# Swapping side chains on a minibinder for ribosome hibernation promotion factor

Our target was bacterial ribosome hibernation promotion factor: MDLVLNGRGARITDRIREVARQKLSRLERMEPRVTRLQVEIISERNPRLGGAHRVEAAFDTPRHTFRAHADAPDVEAALDVVVEKLERQIRDHREKRRAKLIAGASRVKSAGNHERAPE

We began with this 81-residue minibinder: HSRTFEMEFSLSPDGKTAVISIAFYEDGGFPDYYEINARPRSALAYLRRILAKYGDRGFRGLRRRLNDAMAALEEAIRRAQ

Predicted structure:
């Protein structure tokens, strides 16, 4: 898996790097076919807007790219929200794919099978 | 008006993983950080994007440093063929 971590307007400390890797490793265990994970951490410069942090992520697989973002008062909280959103999307995508495979298997069975589909 | 950068680049001994960190400092503001842990072909593509974005923004020595890293990545790709 390729990992790209970007920071804009905020220092990325060793602590944040470790937390980011820990939270993102859950996604890799959940979907081992991941090819690339890109995370961008963006800090709001304007103190009148609360100085919030935004995390944006893209989780690439051979079949699909999942994207999520979140804003939070700290980077760890924003990362938690992003990871939760990606987990839900990966889960939903797997259920949609499983439903298609089941429907496809039903079509093959009802088609009678004197001619076999190639692989 | 100060524009500086810091960059580290390494390839794993087997030539299959590149680890790159770059920080861009501009006018005393908070830096832009890039950390890339990727196969050479992916890392090369990313460095090309970084060169396109920052190459003409007055970071002295950046173009040379990026070109050196990209040449090392190109060599690693060739040796894997």
């Amino acid at each position: 898996m390729d990992l790209v971590l970007n920071g804009r307007g905020a220092r990325i400390t060793d602590r944040i790097r470790e937390v980011a890797r820990q939270k993102l490793s859950r996604l890799e265990r959940m979907e081992p076919r991941v090819t690339r994970l890109q995370v961008e951490i963006i800090s709001e410069r304007n103190p009148r807007l609360g100085g919030a942090h935004r995390v944006e992520a893209a989780f690439d697989t051979p079949r699909h790219t999942f994207r999520a973002h979140a804003d939070a008062p700290d980077v760890e909280a924003a990362l938690d929200v992003v990871v939760e959103k990606l987990e839900r999307q990966i889960r939903d995508h797997r259920e949609k794919r499983r439903a298609k495979l089941i429907a496809g298997a039903s079509r093959v069975k009802s088609a009678g099978n004197h001619e076999r589909a190639p692989e | 008006h100060s524009r500086t950068f810091e960059m580290e680049f390494s390839l794993s001994p087997d030539g299959k993983t590149a680890v790159i960190s770059i920080a861009f400092y501009e006018d005393g503001g908070f830096p832009d950080y890039y950390e890339i842990n990727a196969r050479p072909r992916s890392a090369l593509a990313y460095l090309r994007r970084i060169l396109a974005k920052y190459g003409d923004r007055g970071f002295r020595g950046l173009r040379r440093r990026l070109n050196d890293a990209m040449a090392a990545l190109e060599e690693a790709i060739r040796r894997a063929q």

Let's look at the site. The binder's third strand lay alongside the target's N-terminal strand, with binder Y33, E35 and N37 making backbone hydrogen bonds to target G7, L5 and L3. The binder's first helix covered target V4. Around them, the target presented an acidic D2 and several arginines, including R8, R11, R17 and R36.

Every structure and outcome here was computed, and none was checked by experiment. Each trial was made from, and compared with, the best design so far, which I'll call the current lead. Swaps always refer to the binder.

## Trial 1: K53->Q

K53->Q left predicted binding unchanged. This first-helix lysine had sat near the positive charge of target R8, which the neutral glutamine only grazed. Removing a like charge was apparently not enough, and the starting design stayed.

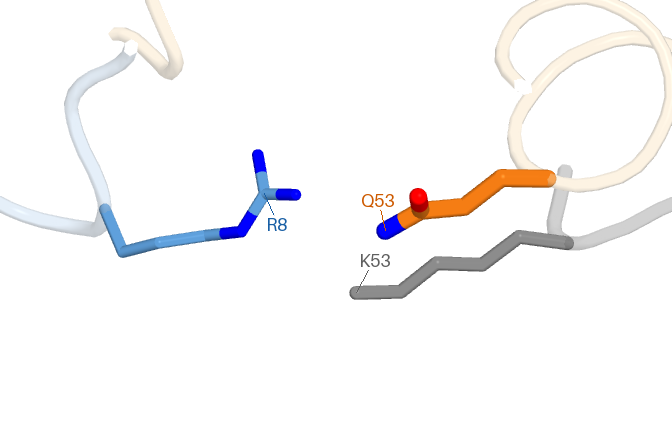
K53->Q beside target R8, with the old side chain gray, the new one orange and target residues blue. These views use one predicted model apiece and draw its polar contacts as dashes; the discussion ignores those that don't recur across predictions.

## Trial 2: P31->Q, R39->Y and Y46->L

Together, P31->Q, R39->Y and Y46->L ranked about level with the current lead and were set aside. Unlike proline, glutamine has a backbone NH, and Q31 paired with target G9. Meanwhile, loop position 39 lost its salt bridge to target D2, and helix position 46 its hydrogen bond to target Q38. Gains and losses may have cancelled.

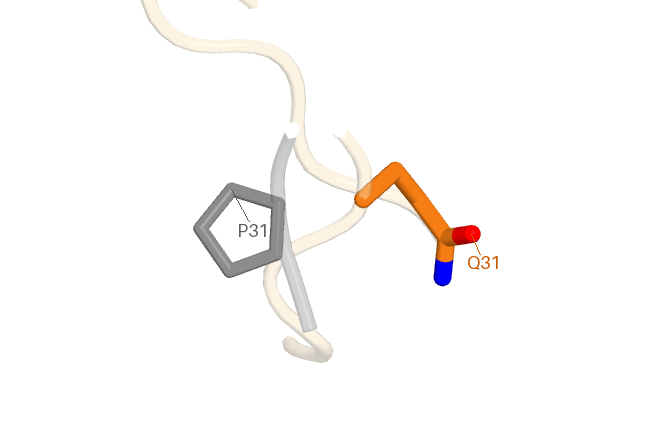
The P31->Q swap.

## Trial 3: N37->Y and A38->K

With N37->Y and A38->K, predicted affinity decreased sharply. On the pairing strand, N37 had bonded to target L3 and A38 had rested against target D2. The variant could not be placed reliably, so crowding by the larger side chains is only a guess.

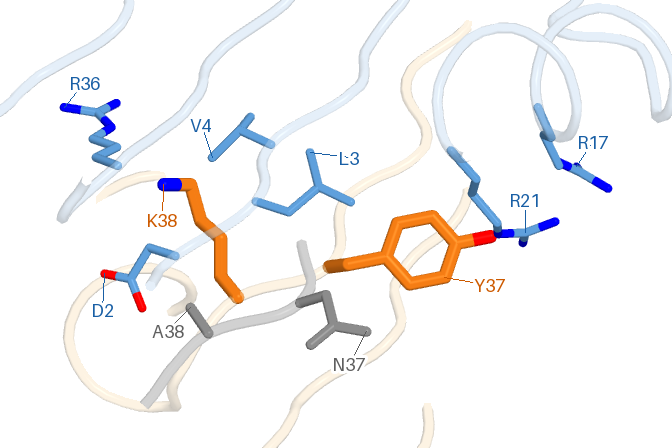
N37->Y and A38->K near target D2, L3 and V4.

## Trial 4: P31->I, R39->S and R49->E

Combining P31->I, R39->S and R49->E made no real difference to the ranking, so the starting design remained. I31 paired with the backbone of target G9, and helix position 49 no longer held a positive charge near target R36. Serine, however, gave up the salt bridge to target D2, perhaps offsetting both.

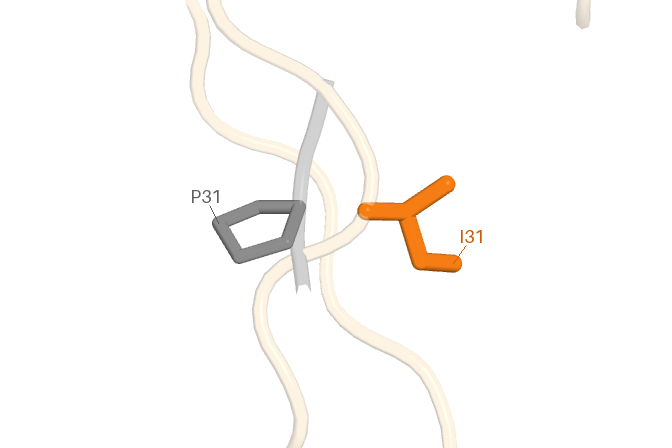
The P31->I swap.

## Trial 5: D32->P and Y34->R

The pair D32->P and Y34->R ranked far worse. Y34 had leaned on target N6 and hydrogen-bonded to target R8, but the new complex was too uncertain to read. Proline could have distorted the strand, or arginine could have repelled R8.

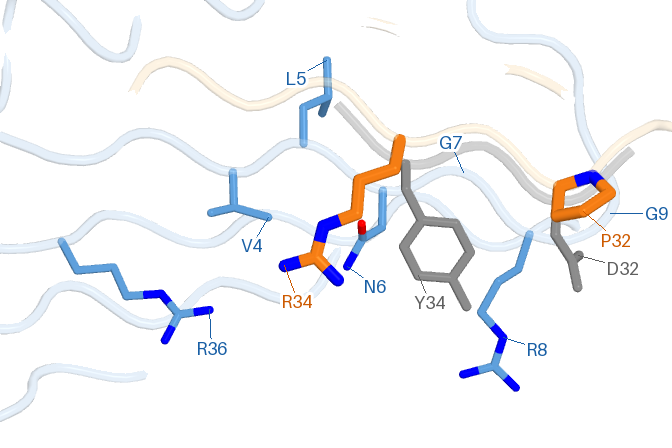
D32->P and Y34->R along target N6, G7 and R8.

## Trial 6: F30->I, Y33->Q and Y46->K

Predicted binding held steady with F30->I, Y33->Q and Y46->K, and the set was dropped. Isoleucine kept a nonpolar contact with target G9 and reached A10, while glutamine added a hydrogen bond to the backbone of target I12. Lysine still touched target V4 but brought positive charge near R36, a possible counterweight.

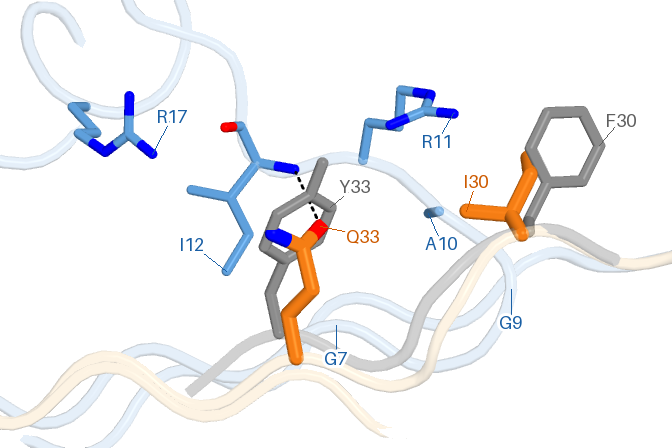
Y33->Q and F30->I around target G9, A10, R11 and I12.

## Trial 7: G29->E and Y33->Q

G29->E with Y33->Q improved predicted binding, and both entered the current lead. Tyrosine had lain against target R11 and I12. Glutamine kept the I12 contact and the pairing with target G7, and its amide also bonded to the I12 backbone. E29 found no lasting partner, though its charge may suit this arginine-rich surface. We can't divide the credit.

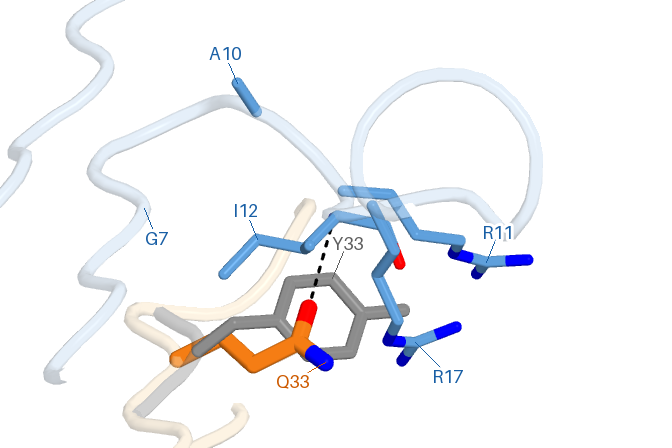
Y33->Q with target G7, R11 and I12.

## Trial 8: F30->E

The modelled interaction got weaker with F30->E. Early in the third strand, glutamate still touched target G9 and even gained a salt bridge to target R11. The contacts don't explain the drop, but an exposed charge pair may be a poor substitute for a broad nonpolar ring.

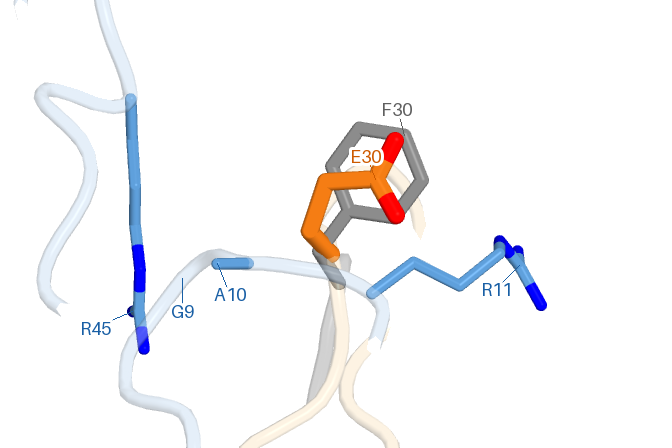
F30->E among target G9, A10, R11 and R45.

## Trial 9: N37->D

N37->D left predicted affinity about where it was and was not kept. Aspartate preserved the backbone pairing with target L3 and added a salt bridge to target R21. Competition from water may have made that bridge worth little.

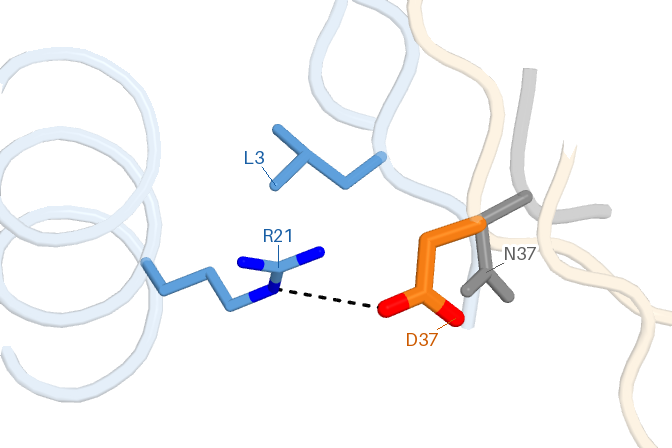
N37->D with target L3 and R21.

## Trial 10: D32->Q

After D32->Q, predicted binding was reduced. Aspartate had only skimmed target G7, R8 and G9, whereas glutamine settled against R8. The closer fit may have mattered less than losing a negative charge near that arginine.

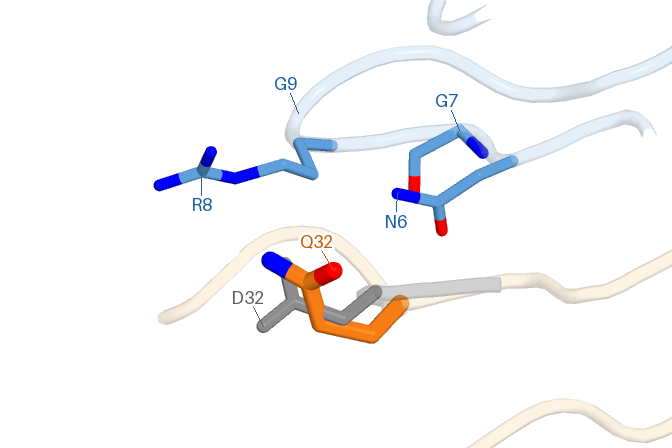
D32->Q opposite target G7, R8 and G9.

## Trial 11: E35->R

Reversing a charge with E35->R ranked worse. In mid-strand, glutamate had formed a salt bridge with R17 on the target's helix. Arginine kept the pairing with target L5 and found new bonds to target D14 and the I12 backbone, but repulsion from R17 probably outweighed them.

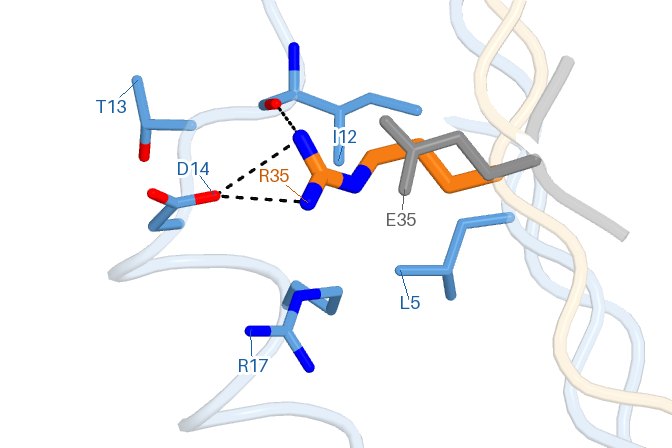
E35->R among target L5, I12, D14 and R17.

## Trial 12: Y46->V

Predicted affinity increased with Y46->V, which joined the current lead. From the first helix, tyrosine had covered target V4 and hydrogen-bonded to target Q38, while valine merely brushed target V4 and R36. The contacts offer no clear reason, though a smaller side chain might let the helix settle more comfortably.

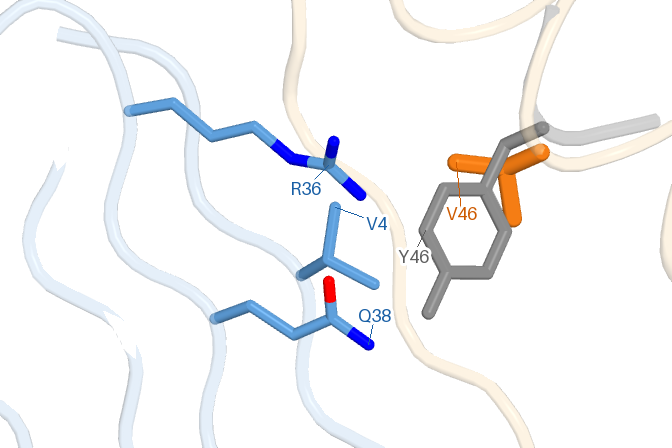
Y46->V facing target V4, R36 and Q38.

## Trial 13: F30->D and N37->D

F30->D and N37->D together weakened the modelled interaction. D30 replaced the ring's contact with target R45 by a salt bridge, while binder E29 lost its own bridge to that arginine. D37 again reached target R21. Since N37->D alone had been neutral earlier, suspicion falls on the loss of phenylalanine.

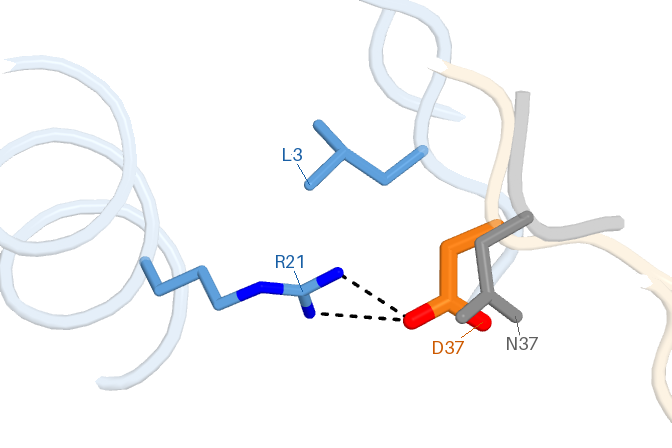
N37->D beside target L3 and R21.

## Trial 14: Y25->F, P31->I and A71->D

The set Y25->F, P31->I and A71->D ranked better, and all were carried forward. Where proline had made only glancing contact, I31 paired with the backbone of target G9, and binder F30 spread onto target A10 and R11. F25, on the second strand, came just within reach of R11, while D71, on the second helix, had no regular target partner. Longer strand pairing is a plausible cause, but P31->I was never tested alone.

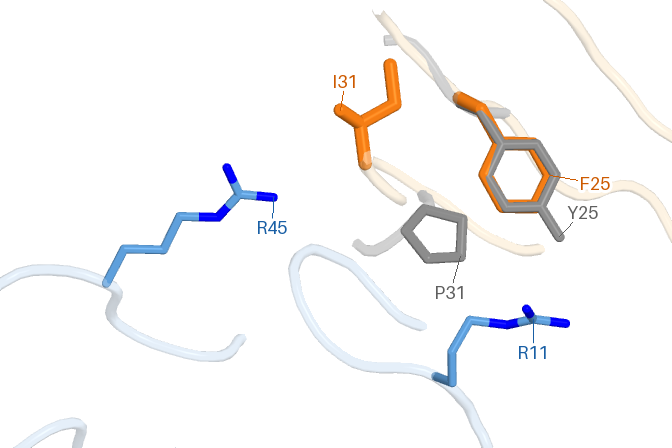
P31->I and Y25->F with target R11 and R45.

## Trial 15: F30->S, R39->S and A52->E

Predicted binding was greatly reduced by F30->S, R39->S and A52->E. The small S30 lost most of the ring's contact with target G9, A10 and R11. S39 hydrogen-bonded to target D2 without a salt bridge, and helix residue E52 stayed clear of the target. R39->S had appeared in a neutral set, which points toward position 30 without proving it.

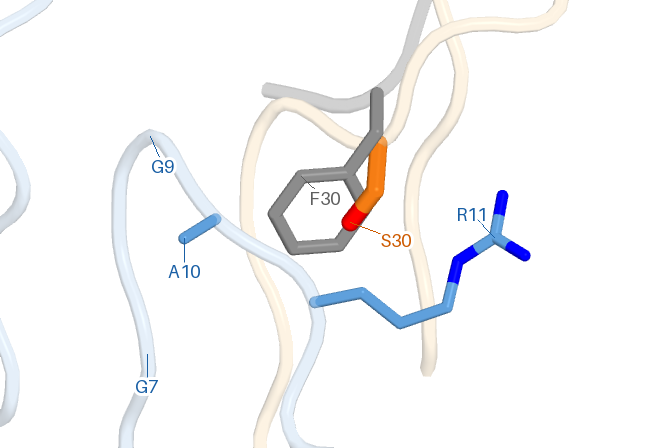
F30->S near target G9, A10 and R11.

## Trial 16: R39->D

With R39->D, the modelled interaction got much weaker. The loop arginine had formed a salt bridge with target D2 and bonded to the backbone of target T35. Aspartate kept the backbone bond to D2 but set acid against acid. Uncharged residues had been tolerated here in some combinations, so repulsion is the likely problem.

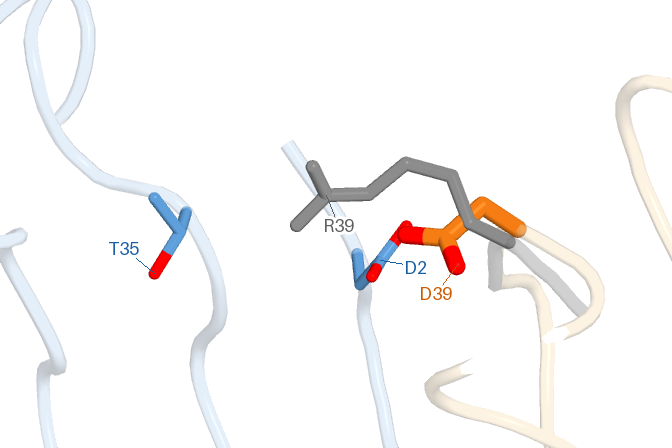
R39->D with target D2 and T35.

## Trial 17: Q33->N and I36->Y

Q33->N plus I36->Y ranked far worse. Q33 had bonded to target N6, G7, R11 and I12, and I36 had sat against target V4. No dependable arrangement emerged for the variant. Asparagine may have been too short, or tyrosine too bulky.

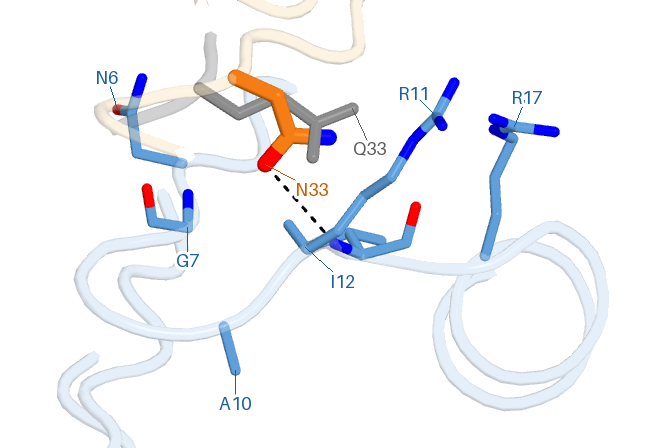
Q33->N amid target N6, G7, R11 and I12.

## Trial 18: K53->E

K53->E increased predicted affinity and was kept. The like-charge encounter with target R8 became a salt bridge, although the binder's strand lost hydrogen bonds to target N6 and R11. Recall that glutamine here had made no difference, so the gain seems to have required actual attraction.

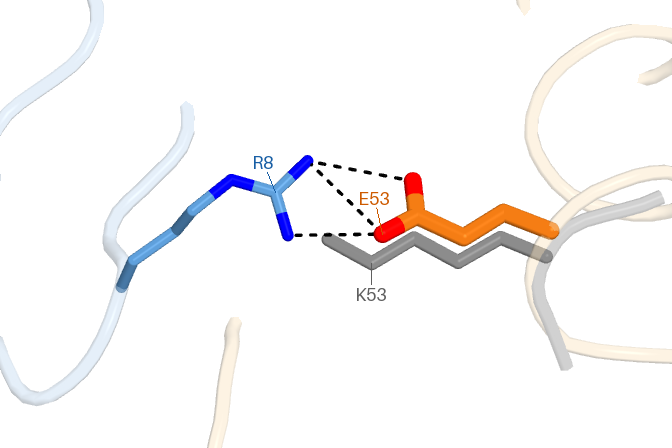
K53->E beside target R8.

## What this target wants from a binder

The best design carried Y25->F, G29->E, P31->I, Y33->Q, Y46->V, K53->E and A71->D. It ranked far better than the start, with a confidently predicted interface.

Here is its sequence: HSRTFEMEFSLSPDGKTAVISIAFFEDGEFIDQYEINARPRSALAVLRRILAEYGDRGFRGLRRRLNDAMDALEEAIRRAQ

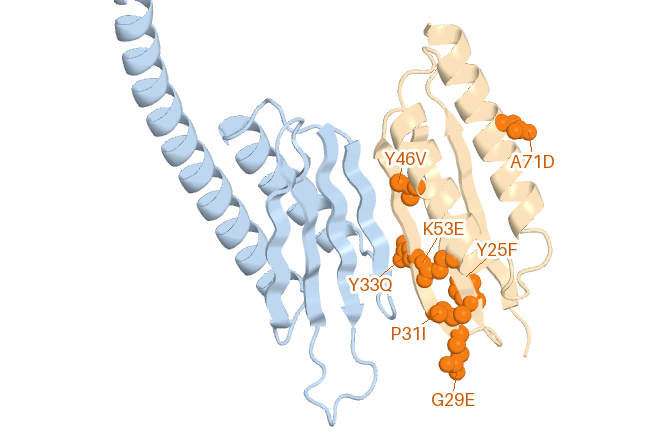
The final complex, with the target pale blue, the binder pale orange and side chains that differ from the start as orange spheres.

So what should you take away? The predictions favor a binder strand whose positions 31, 33, 35 and 37 pair with the backbone of target G9, G7, L5 and L3. Along it, they favor a sizeable nonpolar residue at 30 against the target's loop, and glutamine at 33 reaching the backbone of target I12. Binder Y34 and I36 stayed against target N6 and V4, though neither was varied alone. On the helix, compact valine was preferred to tyrosine at 46.

They also favor well-placed charges: acids at binder 35 and 53 facing target R17 and R8, aspartate at 32 near R8, and arginine at 39 facing target D2. They argue against like charges at those spots, acidic or small polar residues at 30 and, less certainly, proline within the paired strand or extra bulk at 36 to 38. A new salt bridge alone was no guarantee of better predicted binding, especially when it cost a nonpolar contact.